Mutating a nanobody against a DUF4177 protein

The target was a DUF4177 domain-containing protein from Geodermatophilaceae, or possibly one domain of it: MPTWEYASVITANDAESQRAGVSVKLPGGQSERQQGDTSSVLNKLGSEGWELVSYHSSGSGSWGFEQFWLKRQTGA

The binder started as this 115-residue nanobody: EVQLVESGGGLVQAGESLRLSCAASGSIADFIEVGWYRQPPGKQREGVAAIFGEVFDPYAESVKGRFAISKANAKNTVYLQMNSLRPEDTAVYYCKVVRLFREYWGQGTQVTVSS

Predicted complex (target, then binder):
Amino acid sequence: MPTWEYASVITANDAESQRAGVSVKLPGGQSERQQGDTSSVLNKLGSEGWELVSYHSSGSGSWGFEQFWLKRQTGA
Amino acid sequence: EVQLVESGGGLVQAGESLRLSCAASGSIADFIEVGWYRQPPGKQREGVAAIFGEVFDPYAESVKGRFAISKANAKNTVYLQMNSLRPEDTAVYYCKVVRLFREYWGQGTQVTVSS
Repeated sequence: MPTWEYASVITANDAESQRAGVSVKLPGGQSERQQGDTSSVLNKLGSEGWELVSYHSSGSGSWGFEQFWLKRQTGA
Repeated sequence: EVQLVESGGGLVQAGESLRLSCAASGSIADFIEVGWYRQPPGKQREGVAAIFGEVFDPYAESVKGRFAISKANAKNTVYLQMNSLRPEDTAVYYCKVVRLFREYWGQGTQVTVSS
């Protein structure tokens, strides 16, 4: 019987200041700021067995954020 | 279900400071976003400051260097320190939190800055 664990990737941007960032939260861990852009972070997670399963975005004024949920099978 | 209650608003003179508080009915440690928004008279609601997990804490350009957002997880409370207030900061200030795909908003607290 397969079981799953989940991770999330949060991106945020601010068009006025031109700042953006990416953070990853793994199971049981804290959110950790990442180097690189969203694509590189998702590809790294993919190489570690994570599959994207859900996407959500929101914004207000000059701000935007995205949330990606990923899963992978637990165990061997 | 999360309930949010803002406090700390009021009438102040230009150049003074206020500290807004937003008490949550549950833990804020798990929130994806905690933030402050404001609606000036006759204008649309706009973002003021937010904490986006470990990504960064964005601020509206008009408040950078003057306002500071923080949170105290042990008290389930979000704060907005507002320094060097200006008449254009006059607005109803709202607290917002996001958990998963649900947004929760407070009822708002009025801040009025006289010249």

The site lay mostly on the target's strands. It offered aromatic side chains in Trp63 and Phe65, small residues such as Ala12, Gly21 and Ser23, and charged ones including Asp14, Arg19 and, on a loop, Arg33.

All structures and binding outcomes here were computed rather than measured. In each round, a script made one mutation in the running best. Residues are numbered sequentially along each chain, without an antibody numbering scheme.

Round 1 tried Phe101Tyr in CDR3, the nanobody's third binding loop. Set against the starting design, the variant was predicted to be a roughly equivalent binder. Neither could be placed reliably on the target, so the added hydroxyl had no contacts to interpret. Phe101 stayed.

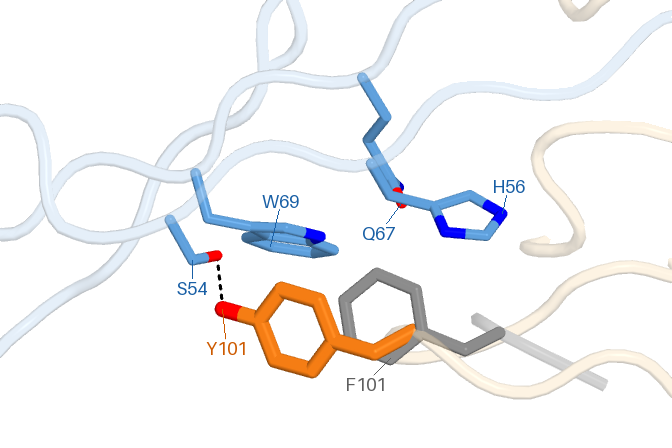
Phe101Tyr, with the old side chain in gray, the new one in orange, and target residues Ser54, His56, Gln67 and Trp69 in blue. Only one of the repeated predictions is pictured each time, with dashes for its possible hydrogen bonds; a bond that most other predictions lack is treated as absent in the text.

Round 2 made Leu100Gly next door, which, according to the structural model, increased binding. The nanobody now took up a credible position, with Gly100 just grazing the target's Gln67. So faint a contact suggests that the benefit came from removing an awkward side chain or letting the loop bend differently. Gly100 was carried forward.

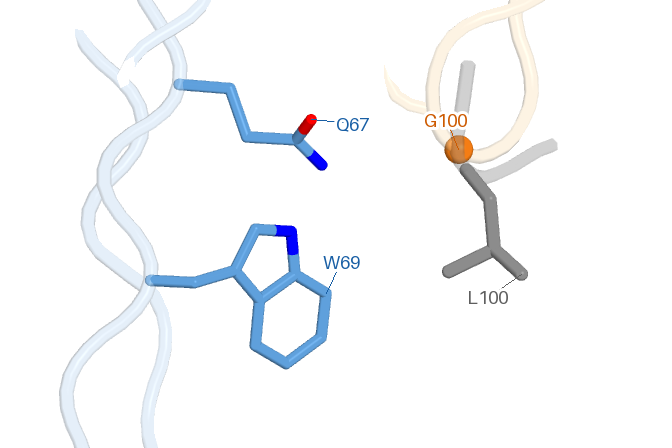
Leu100Gly beside the target's Gln67 and Trp69.

In round 3, Ile32Thr in CDR1 made for a worse predicted binder. Isoleucine had rested against the target's Ile10, Phe65 and Gln67, whereas the variant had no dependable placement. Threonine is smaller and more polar, and probably covered this largely greasy patch less well. Ile32 stayed.

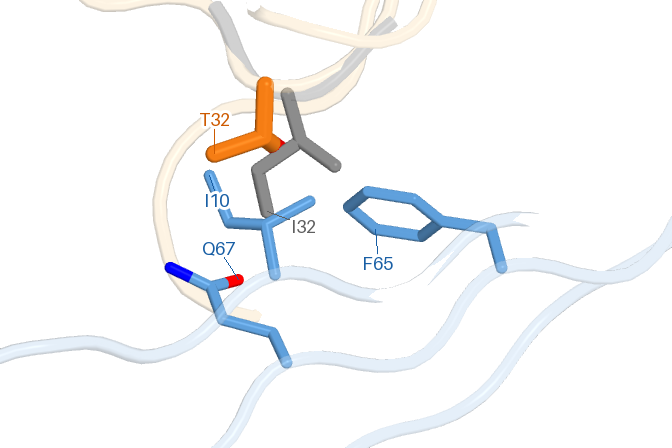
Ile32Thr with target residues Ile10, Phe65 and Gln67.

Round 4 moved to CDR2. With Phe56Val in place, the modelled binder fell far short of the running best. The ring had lain across the target's Ala12, Asn13, Asp14, Arg19 and Ala20, and without it the docking became uncertain. Valine is also hydrophobic, but may have been too short to fill the space. It was dropped.

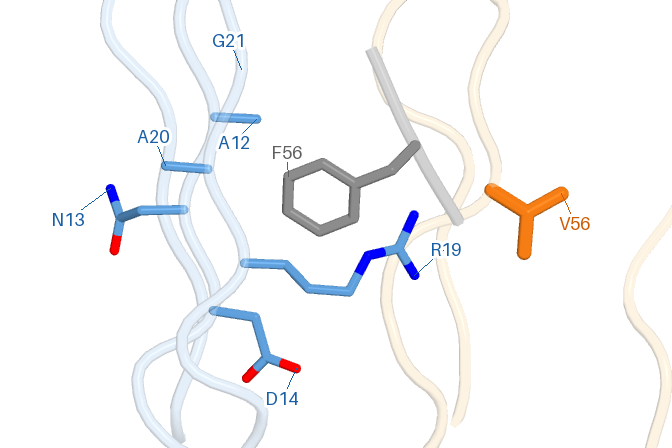
Phe56Val laid onto the earlier design's pose, near target residues Ala12, Asn13, Asp14, Arg19, Ala20 and Gly21.

The Tyr59Arg variant of round 5, also in CDR2, was a weaker predicted binder than the running best. Tyrosine had only brushed the target's Asp14 and Trp63, yet arginine left the complex without a clear arrangement. Those light contacts do not explain the loss. Tyr59 stayed.

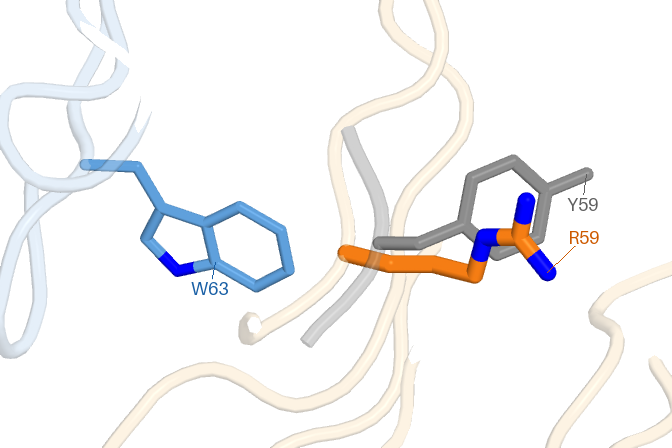
Tyr59Arg beside the target's Trp63.

Round 6 tried Phe52Asn in CDR2, which left modelled binding about the same. Phenylalanine had touched the target's Ala12, Trp63 and Phe65, while asparagine kept only Phe65. Other contacts shifted too: the binder's Ile32 traded target Ile10 for Ser57, and its Glu33 gained hydrogen bonds to target Ser58 and the Gly59 backbone. These may have offset the lost packing. With no net gain, Phe52 remained.

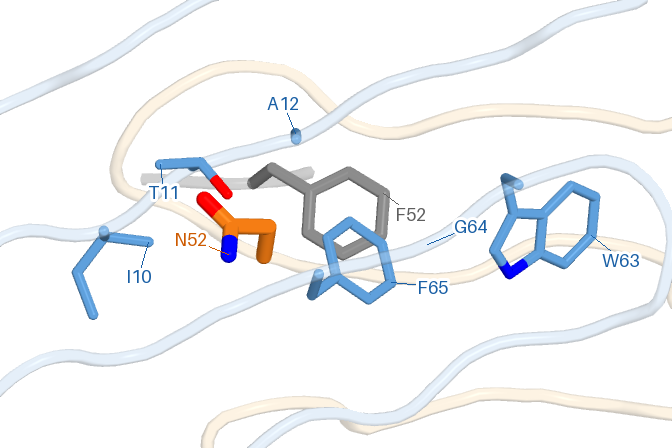
Phe52Asn among target residues including Ile10, Ala12, Trp63 and Phe65.

In round 7, Pro58Phe in CDR2 made for a better predicted binder. Proline had met the target's Asp14 and Trp63, and phenylalanine kept both while reaching Ala12 and Asn13. Its neighbors adjusted, with the binder's Val55 moving from target Ala12 and Gly21 to Ser31 and Arg33. The broad ring plausibly filled the space beside Trp63, though freeing the backbone from proline may also have helped. Phe58 joined Gly100 in the running best.

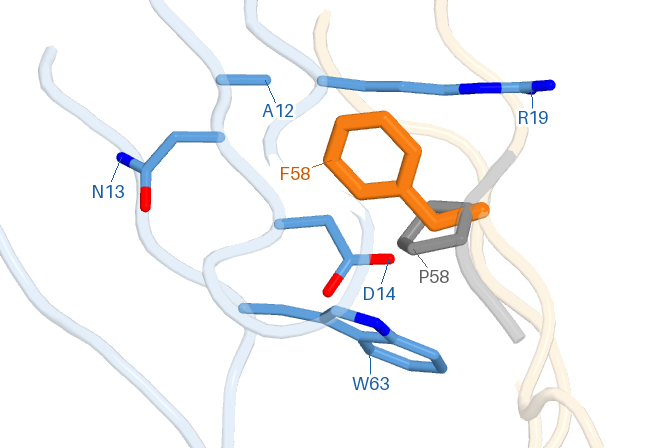
Pro58Phe with target residues Ala12, Asn13, Asp14, Arg19 and Trp63.

With Phe58Tyr in place in round 8, the binder was predicted to underperform the running best by a wide margin. Tyrosine formed a hydrogen bond to the backbone of the target's Ala12 and touched Arg19, but lost Asn13 and Trp63. Accommodating the hydroxyl may have pulled the ring off the tryptophan, a reminder that a new hydrogen bond can cost more than it returns. Phe58 stayed.

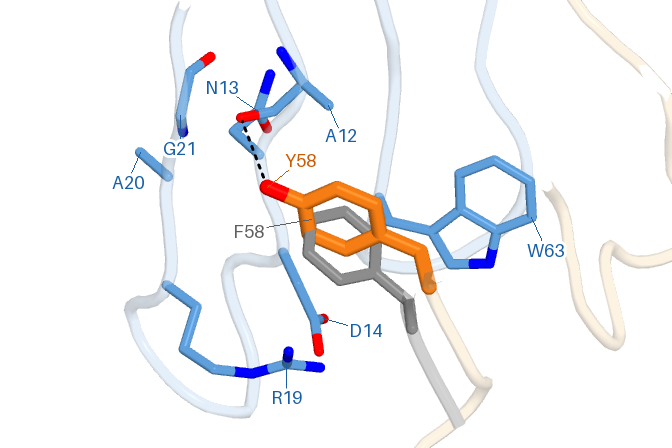
Phe58Tyr among target residues including Ala12, Asn13, Asp14, Arg19 and Trp63.

Round 9 produced the CDR2 variant Ala50Ile, a weaker computed binder than the running best. Alanine had sat against the target's Trp63, and isoleucine added Phe65. Despite some gains nearby, the binder's Ile32 lost target Phe65, its Tyr37 lost Trp63, and its Phe52 lost Ala12. The extra bulk seems to have displaced well-seated neighbors, and Ala50 was kept.

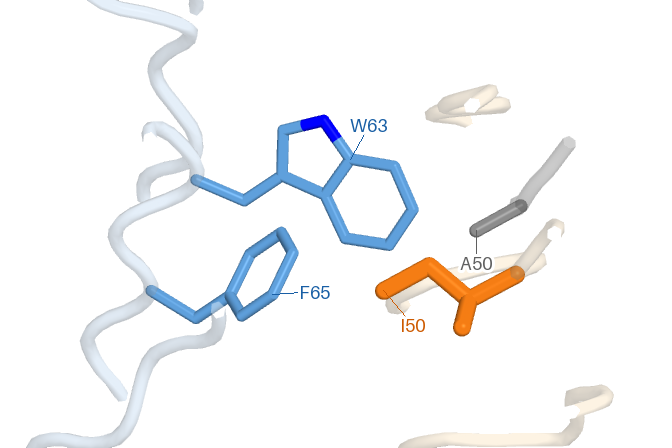
Ala50Ile beside the target's Trp63 and Phe65.

Round 10 put Val98Asp into CDR3, and by the model's account binding was essentially unaffected. Both side chains leaned on the target's Phe65. Burying a charge is usually costly, so this position may have been partly exposed to water. Val98 stayed.

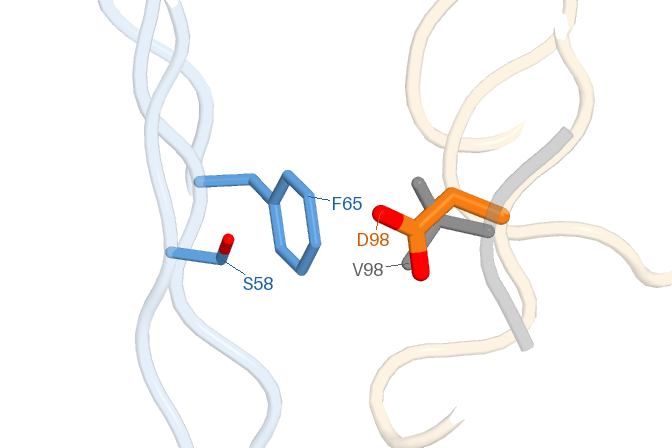
Val98Asp with target residues Ser58 and Phe65.

In round 11, Phe56Tyr made for a roughly unchanged binder in the prediction. By now the binder's Phe56 lay against the target's Ala12, Gly21, Val22, Ser23 and Arg33. Tyrosine gave up Ala12 and Ser23 but hydrogen-bonded to the Val22 backbone, apparently an even trade. It was not adopted.

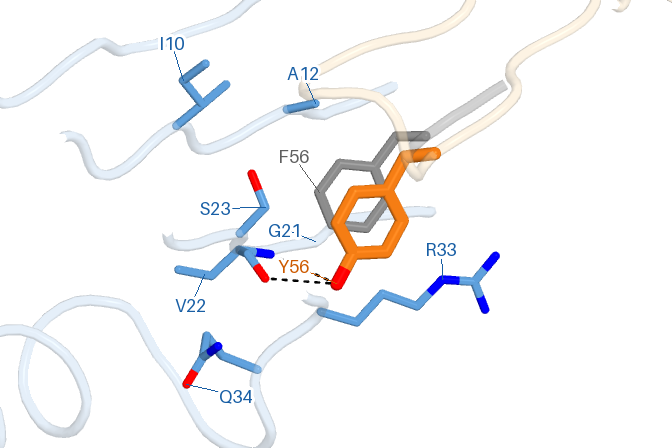
Phe56Tyr among target residues including Ala12, Gly21, Val22, Ser23 and Arg33.

With Phe56His in round 12, the modelled binder trailed the running best. Histidine kept the target's Ala12, Gly21, Val22 and Ser23 but no longer reached Arg33. Its smaller, more polar ring probably offered less hydrophobic surface, and it was set aside.

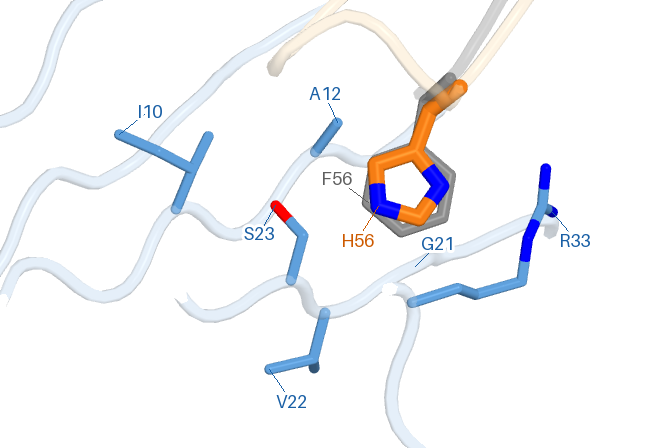
Phe56His with target residues Ile10, Ala12, Gly21, Val22, Ser23 and Arg33.

The Phe56Ile variant of round 13, set against the running best, was predicted to be a far stronger binder. Isoleucine touched the same target residues as phenylalanine, so the visible differences lay around it. The backbone of the binder's Gly53 gained a hydrogen bond to target Ser23, and its Asp30 met target Lys25. The binder's Val55 also settled against Ser23, while losing a backbone hydrogen bond to Arg33. A branched side chain may have covered the same patch while letting CDR2 sit more snugly. Ile56 was carried forward.

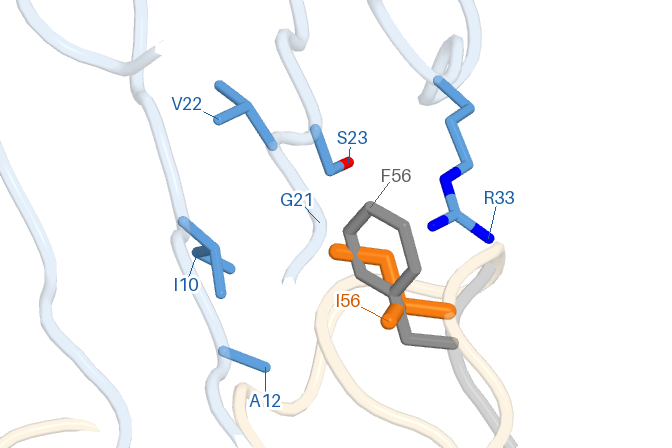
Phe56Ile with target residues Ile10, Ala12, Gly21, Val22, Ser23 and Arg33.

Round 14 tried Phe58Leu, which decreased binding in the structural model. Leucine held on to the target's Trp63 and picked up Ala20, but lost Ala12, Asn13, Asp14 and Arg19. The binder's Tyr37 also came away from Trp63. Hydrophobicity alone seemed unable to replace the reach of a flat ring, and Phe58 stayed.

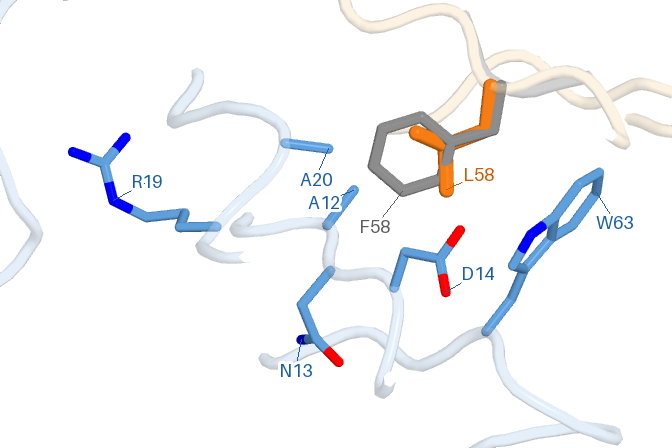
Phe58Leu with target residues Ala12, Asn13, Asp14, Arg19, Ala20 and Trp63.

In round 15, Ile32Ser made for a worse computed binder. Serine still touched the target's Phe65 and formed a hydrogen bond to Gln67, but lost Ile10. Even a new salt bridge from the binder's Asp30 to target Lys25 did not compensate. As with threonine, the likely cost was lost nonpolar packing. Ile32 was kept.

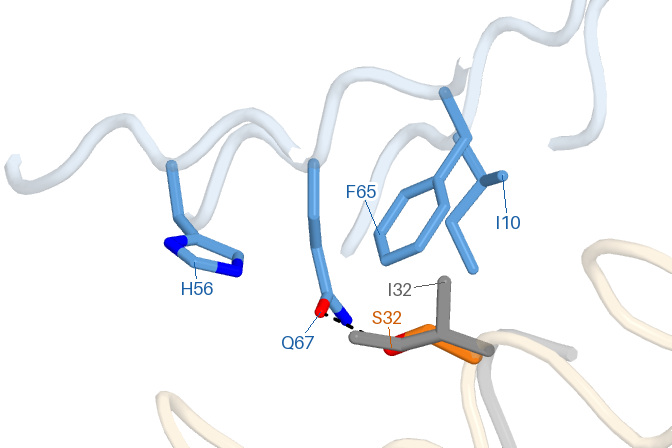
Ile32Ser with target residues Ile10, His56, Phe65 and Gln67.

With Gly100Asn in place in round 16, the binder was expected to underperform the running best. Glycine's backbone had by this stage formed a hydrogen bond to the target's His56, whereas asparagine made no lasting contact. Together with the earlier leucine, this suggests that the loop needed glycine's small size or flexibility. Gly100 stayed.

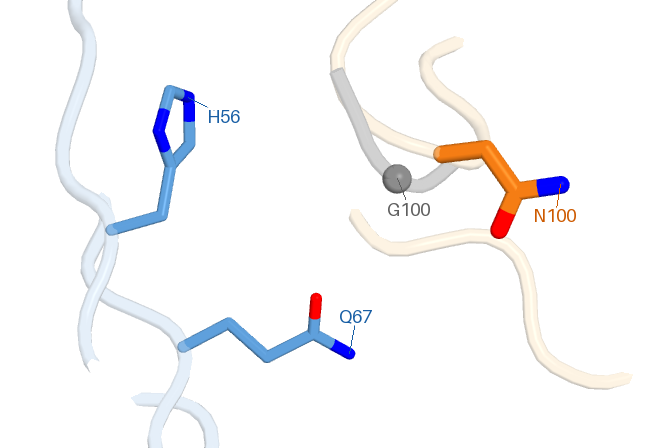
Gly100Asn beside the target's His56 and Gln67.

Round 17 gave the Ile56Val variant, a weaker predicted binder than the running best. Just one carbon smaller, valine kept the target's Gly21 and Arg33 but lost Ala12, Val22 and Ser23. As in round 4, it appeared too short for the space, and Ile56 stayed.

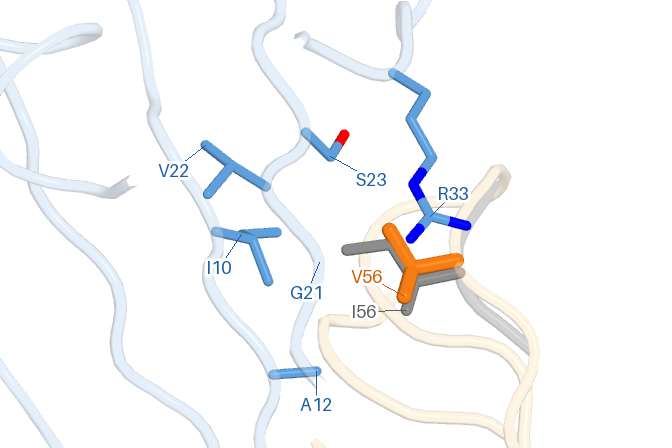
Ile56Val with target residues Ile10, Ala12, Gly21, Val22, Ser23 and Arg33.

The best design overall came from round 13 and combined Phe56Ile, Pro58Phe and Leu100Gly. It had a confidently modelled interface and was predicted to bind far better than the start.

Its sequence was: EVQLVESGGGLVQAGESLRLSCAASGSIADFIEVGWYRQPPGKQREGVAAIFGEVIDFYAESVKGRFAISKANAKNTVYLQMNSLRPEDTAVYYCKVVRGFREYWGQGTQVTVSS

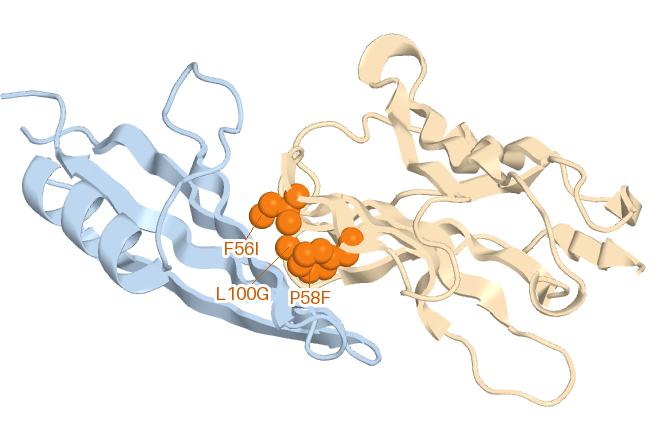
The whole final complex, with the target in pale blue, the binder in pale orange, and the side chains that differ from the start as orange spheres.

For this target, the predictions favored closely fitted nonpolar side chains, especially in CDR2. Binder position 56 did best with isoleucine over the target's Ala12, Gly21 to Ser23, and Arg33. Position 58 did best with phenylalanine spanning the target's Ala12 to Asp14, Arg19 and Trp63. In CDR1, they favored Ile32 against the target's Ile10 and Phe65. Small residues mattered too, with alanine preferred at binder position 50 and glycine at 100, where the backbone bonded to target His56. Positions 52 and 98 each tolerated the polar replacement tried.

The predictions argued against small polar residues at binder position 32, valine or histidine at 56, tyrosine or leucine at 58, arginine at 59, and added bulk at 50 or 100. Above all, they favored preserving the packing, since new hydrogen bonds and salt bridges brought no predicted gain when that fit was lost.